A binder for this site on an SRPBCC family protein from Pseudomonadota has to cover two different kinds of surface. One is a helical stretch rich in leucine and isoleucine. The other is a loop in which valines and a glycine run straight into aspartate, lysine and histidine. The problem is to bury the nonpolar groups without leaving the neighboring polar ones short of partners.

Target sequence: MAITVSIELNRDLEIPASYDEVFDLLADVPKSASHFPKVDKLVDLGNNAYRWEMEKVGVDKHAIQSVYACTYHADKEAGKITWSPIKGEGNGVVSGSWTLSAKGDNATAVKFQTSAELTVPLPSLLKLAISPVIKHEFNSLVDTYMANLKKAF

Starting binder sequence: MVLTDEQRRKVAEYLVVLMESVSVAERGARGEISEAELRREAARLHAELDRMDAELDRLDREN

The binder has 63 residues and two helices. The first runs along the target's P123, L125, L126 and I130 and continues to V57, G58 and V59 in the loop. The second passes the target's V59 through H62 before returning to L125. Each variant is made from the running best and compared with it. All structures and changes in binding described here are computational predictions, not experimental observations.

V22I, in the binder's first helix, is predicted to be harmless. Isoleucine rests against the target's V57 just as valine does, while binder S21 loses contact with the target's V59. The extra carbon finds no new partner, and the starting design remains the running best.

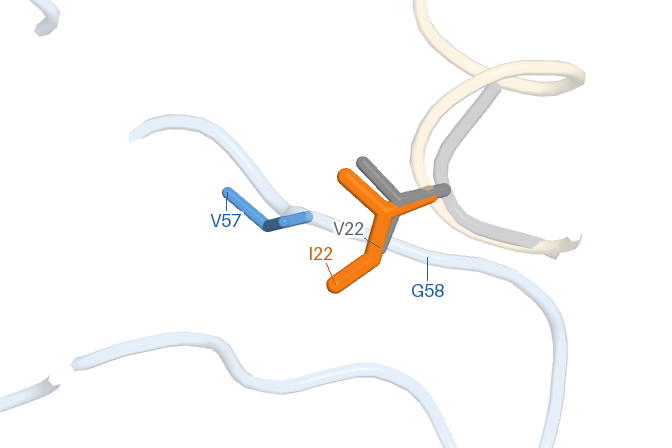
V22I beside target V57 and G58, with the old side chain in gray, the new one in orange and target residues in blue. Dashes in these pictures mark polar contacts in a single prediction; the discussion ignores those that don't recur across predictions.

D50E+L56M, both in the second helix, is predicted to leave binding about the same. Glutamate keeps the salt bridge to the target's K61 and adds some packing, and methionine covers the target's P123, L125 and L126 as leucine does. Binder Y14 gains a hydrogen bond to the target's H62, while binder D57 leaves the target's M1. Both substitutions preserve the original chemistry, and neither is adopted.

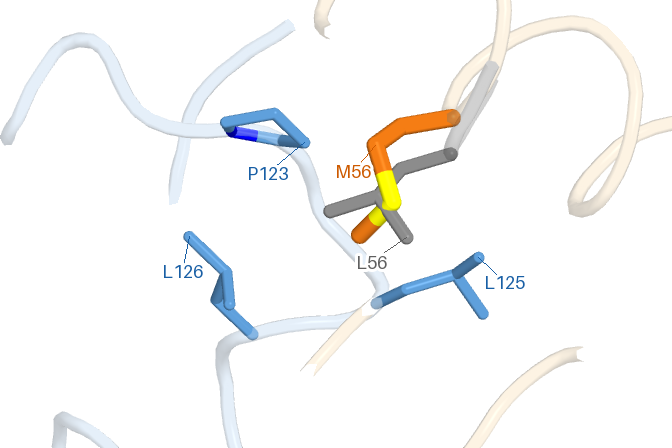
L56M with target P123, L125 and L126.

L38Y is predicted to boost binding. Leucine at this second-helix position has no steady contact with the target, whereas tyrosine reaches the target's V59. The longer, flat side chain probably helps by covering more of that nonpolar loop residue. This variant becomes the running best.

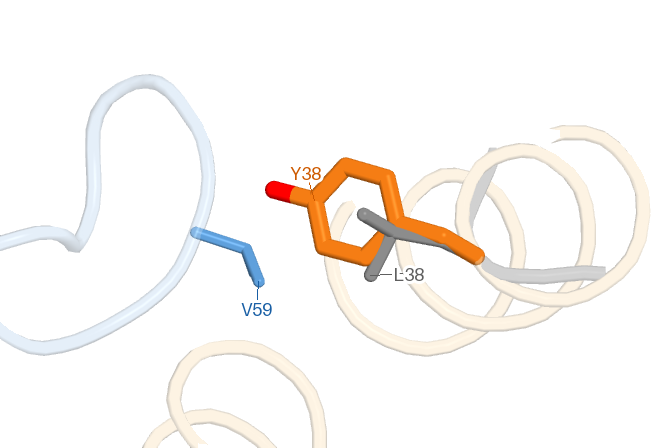
L38Y with target V59.

With L15M, the design is expected to be a stronger binder. In the running best, this first-helix leucine contacts only the target's L126; methionine lies across L126, A129 and I130. Its flexible, unbranched chain seems to follow the helical surface better, even though binder M1 loses contact with the target's L128. The substitution is carried forward.

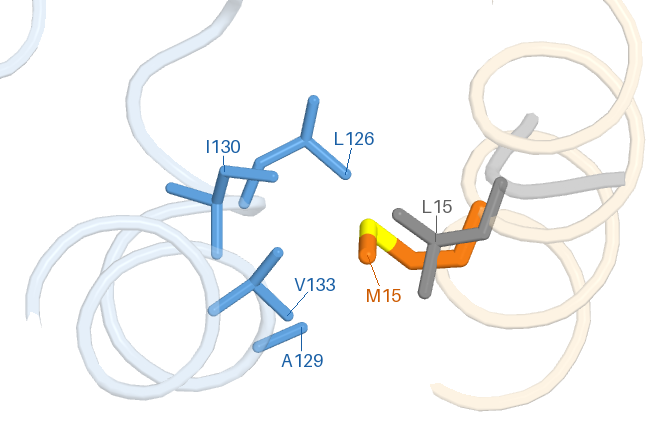
L15M with target L126, A129, I130 and V133.

D53F, in the second helix, is predicted to impair binding. Aspartate's hydrogen bond to the target's H62 gives way to a ring against the target's L122 and P123. Other contacts form, including a salt bridge from binder E26 to the target's K38, but binder Y14 comes off the target's P123 and binder L56 off its L125. The ring may be displacing packing that already works, so aspartate stays.

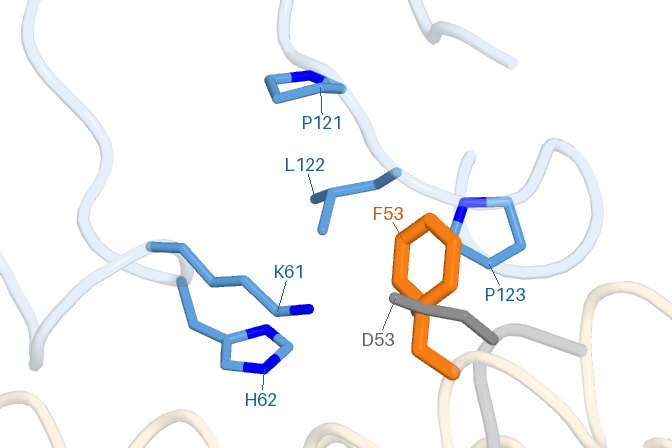
D53F with target K61, H62, P121, L122 and P123.

L59F+D60N, near the end of the second helix, is predicted to diminish binding sharply. Phenylalanine settles on the target's L125, which leucine only grazes, and asparagine trades aspartate's contact with L125 for a hydrogen bond to the target's S124. Binder M1 also replaces binder Q7 against L125. These contacts do not readily explain so large a loss, nor can it be assigned to either substitution. The pair is discarded.

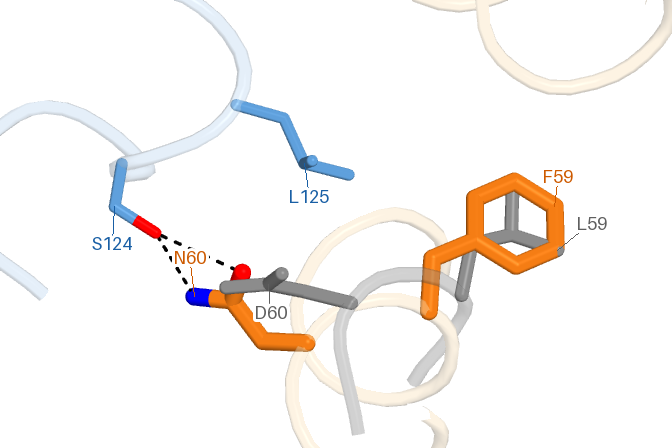
L59F+D60N with target S124 and L125.

M1R+A25G is predicted to be helpful. The binder's first residue has only marginal contact with the target's L128 either way, and glycine in the first helix gives up most of alanine's contact with the target's G58. Nearby, binder S21 switches from packing on the target's V59 to hydrogen bonding with its backbone, binder V24 meets V59, and binder H46 packs against the target's H62. Removing a methyl group may let the loop sit closer, although neither substitution is tested alone. Both enter the running best.

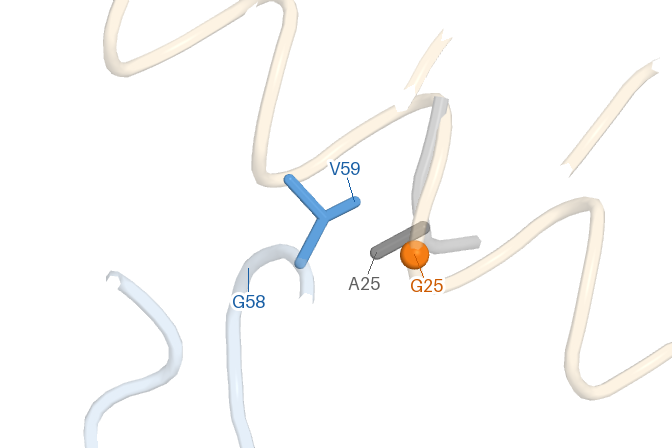
A25G with target G58 and V59.

V11Q is expected to give a much weaker binder. Valine in the first helix sits against the target's L125 and L126. Glutamine contacts L126 and A129 and hydrogen bonds to the backbone of L125, but no longer packs on that leucine. The new bond probably cannot repay the cost of moving an amide out of water into such oily surroundings. Valine is retained.

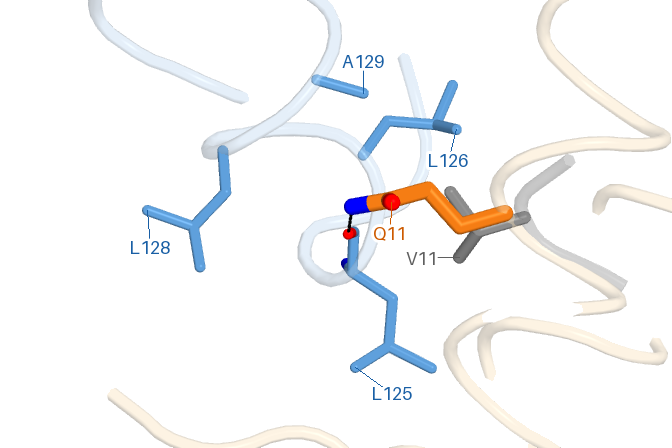
V11Q with target L125, L126, L128 and A129.

S21Y is predicted to be very harmful. Tyrosine, like serine, hydrogen bonds to the backbone of the target's V59, and it adds packing on G58, V59 and H62. However, binder V24 and Y38 both lose V59, and binder Y14 loses the target's L122. Despite a new salt bridge from binder D53 to the target's K61, the ring appears to crowd out its neighbors. Serine remains.

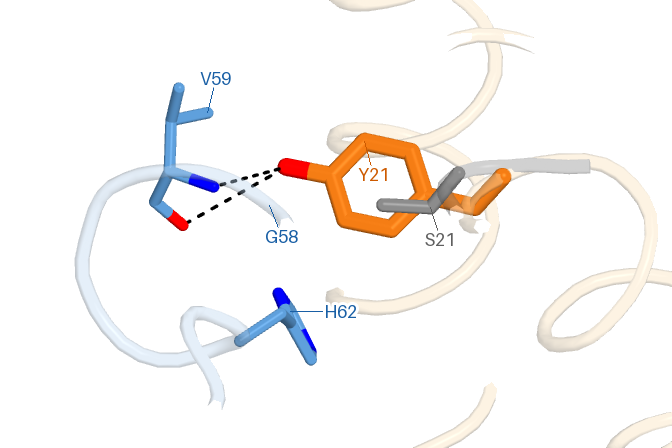
S21Y with target G58, V59 and H62.

H46T, in the second helix, is predicted to improve binding. Threonine keeps histidine's packing against the target's K61 and H62 but not its hydrogen bond to H62. Binder D53 also loses its bond to H62, while binder Y38 gains one to the target's D60. A compact, neutral side chain may let the loop settle where the tyrosine hydroxyl can reach that carboxylate. This variant is the new running best.

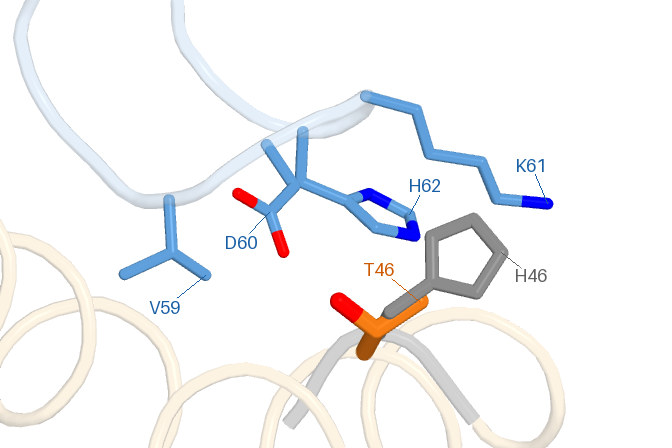
H46T with target V59, D60, K61 and H62.

E26H is predicted to be neutral. The first-helix glutamate only brushes the target's K38, and histidine has no lasting contact at all. There seems to be little at stake here, and the running best is unchanged.

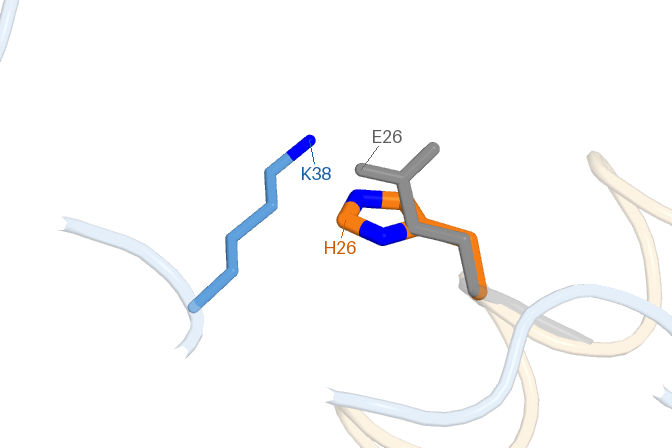
E26H with target K38.

T46E is predicted to diminish binding. Glutamate makes more extensive contact than threonine, including hydrogen bonds to the backbone of the target's K61 and H62. Yet it places a negative charge beside the target's D60, and the bonds from binder Y38 to D60 and from binder D50 to the target's H62 disappear. Repulsion and the disturbed network plausibly outweigh the gains, so threonine is kept.

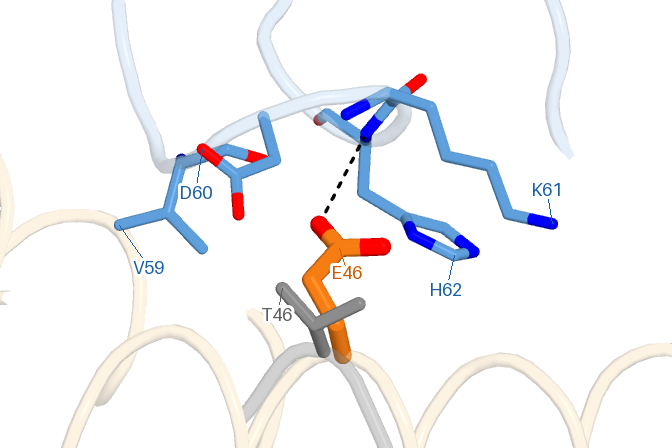
T46E with target V59, D60, K61 and H62.

L45R is expected to make a weaker binder. Neither side chain at this second-helix position does more than skim the target's V59. Binder T46, though, stops packing on the target's H62 and replaces binder Y38 as the hydrogen-bond partner of the target's D60, while binder D53 bonds to H62 again. The effect is probably indirect, and the substitution is dropped.

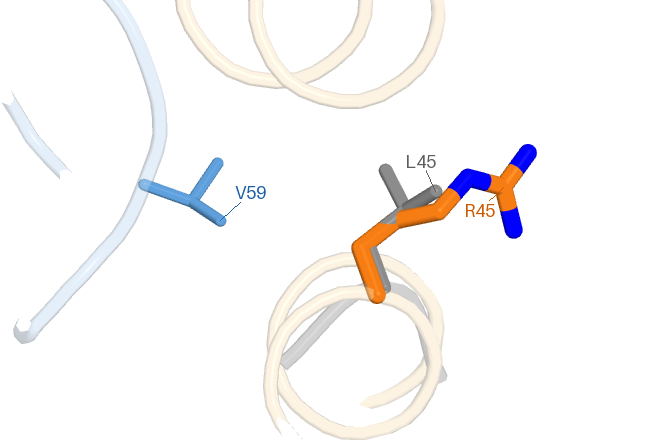
L45R with target V59.

L56R is predicted to be harmful. Leucine spans the target's P123, L125 and L126, whereas arginine keeps P123 and turns to the target's M1, abandoning both leucines. Binder M15 also loses the target's L126, and binder D60 loses its L125. Given the earlier tolerance of methionine alongside D50E, this position appears to need nonpolar character more than one exact shape. Leucine stays.

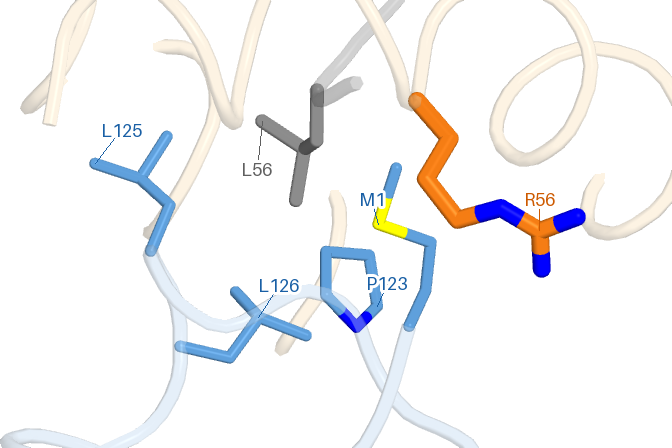
L56R with target M1, P123, L125 and L126.

For V22Y, the prediction is impaired binding. Tyrosine keeps valine's contact with the target's V57 and adds G58, but the loop contacts rearrange much as with L45R, breaking the bond from binder Y38 to the target's D60. Since isoleucine is tolerated here, the ring may simply be too large. It is not adopted.

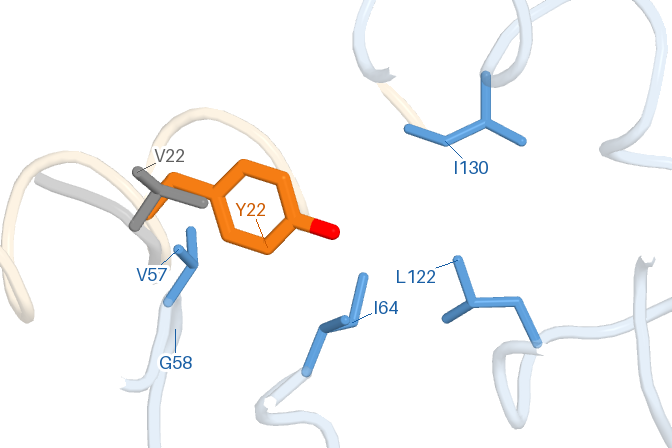
V22Y with target V57, G58, I64, L122 and I130.

Y14F, in the first helix, is predicted to diminish binding. Both rings lie against the target's P123 and L126, and no other contact changes. The hydroxyl seems to matter, but the contacts do not show why. Tyrosine is retained.

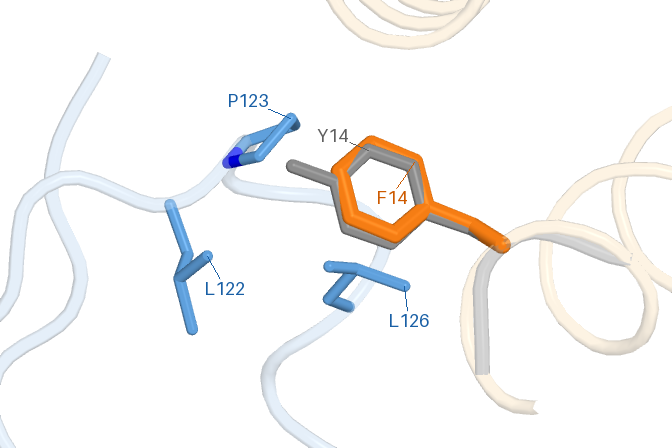
Y14F with target L122, P123 and L126.

M19I+D50L is expected to yield a weaker binder. Isoleucine loses methionine's faint contact with the target's I130 and V133. Leucine rests on the target's H62 but cannot reproduce aspartate's hydrogen bond to it or the salt bridge to the target's K61. Binder T46 loses its packing and again takes the target's D60 from binder Y38. The missing carboxylate is a plausible cause, though it is not isolated, and the pair is set aside.

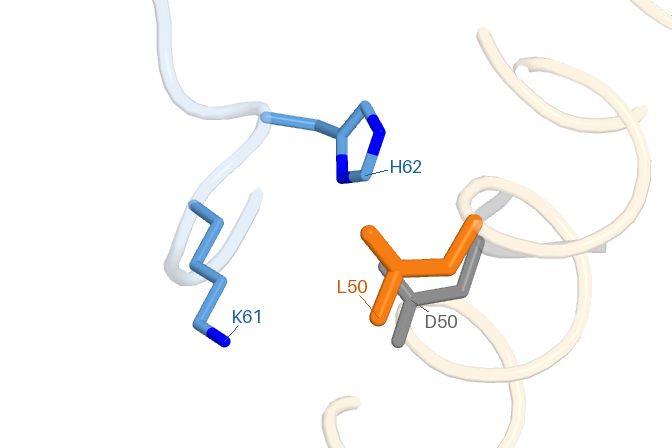
D50L with target K61 and H62.

The best design overall combines M1R+L15M+A25G+L38Y+H46T. It is expected to be a far stronger binder than the starting design, and its interface is modelled with confidence.

Final binder sequence: RVLTDEQRRKVAEYMVVLMESVSVGERGARGEISEAEYRREAARLTAELDRMDAELDRLDREN

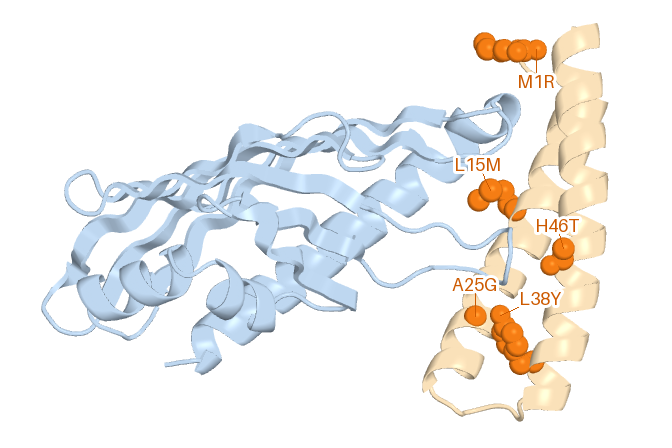
The final complex, with the target in pale blue, the binder in pale orange and side chains that differ from the start as orange spheres.

Over the target's stretch from L122 to I130, the predictions favor continuous nonpolar cover from binder V11, M15, L18 and L56, together with tyrosine at binder position 14. Methionine suits position 15 better than leucine, while an amide at 11 and a positive charge at 56 are to be avoided.

Against the target's loop from V57 to H62, they favor modest side chains on the binder: serine at 21 to bond with the backbone, valine or isoleucine at 22, threonine at 46 and possibly glycine at 25. Binder Y38 reaches in to cover the target's V59 and bond to its D60, and a carboxylate at binder position 50 pairs with the target's K61. The predictions disfavor aromatic rings at binder positions 21, 22 and 53, a negative charge at 46 and arginine at 45. On this surface, a new contact seems most useful when it leaves the neighboring packing and the hydrogen bond to the target's D60 intact.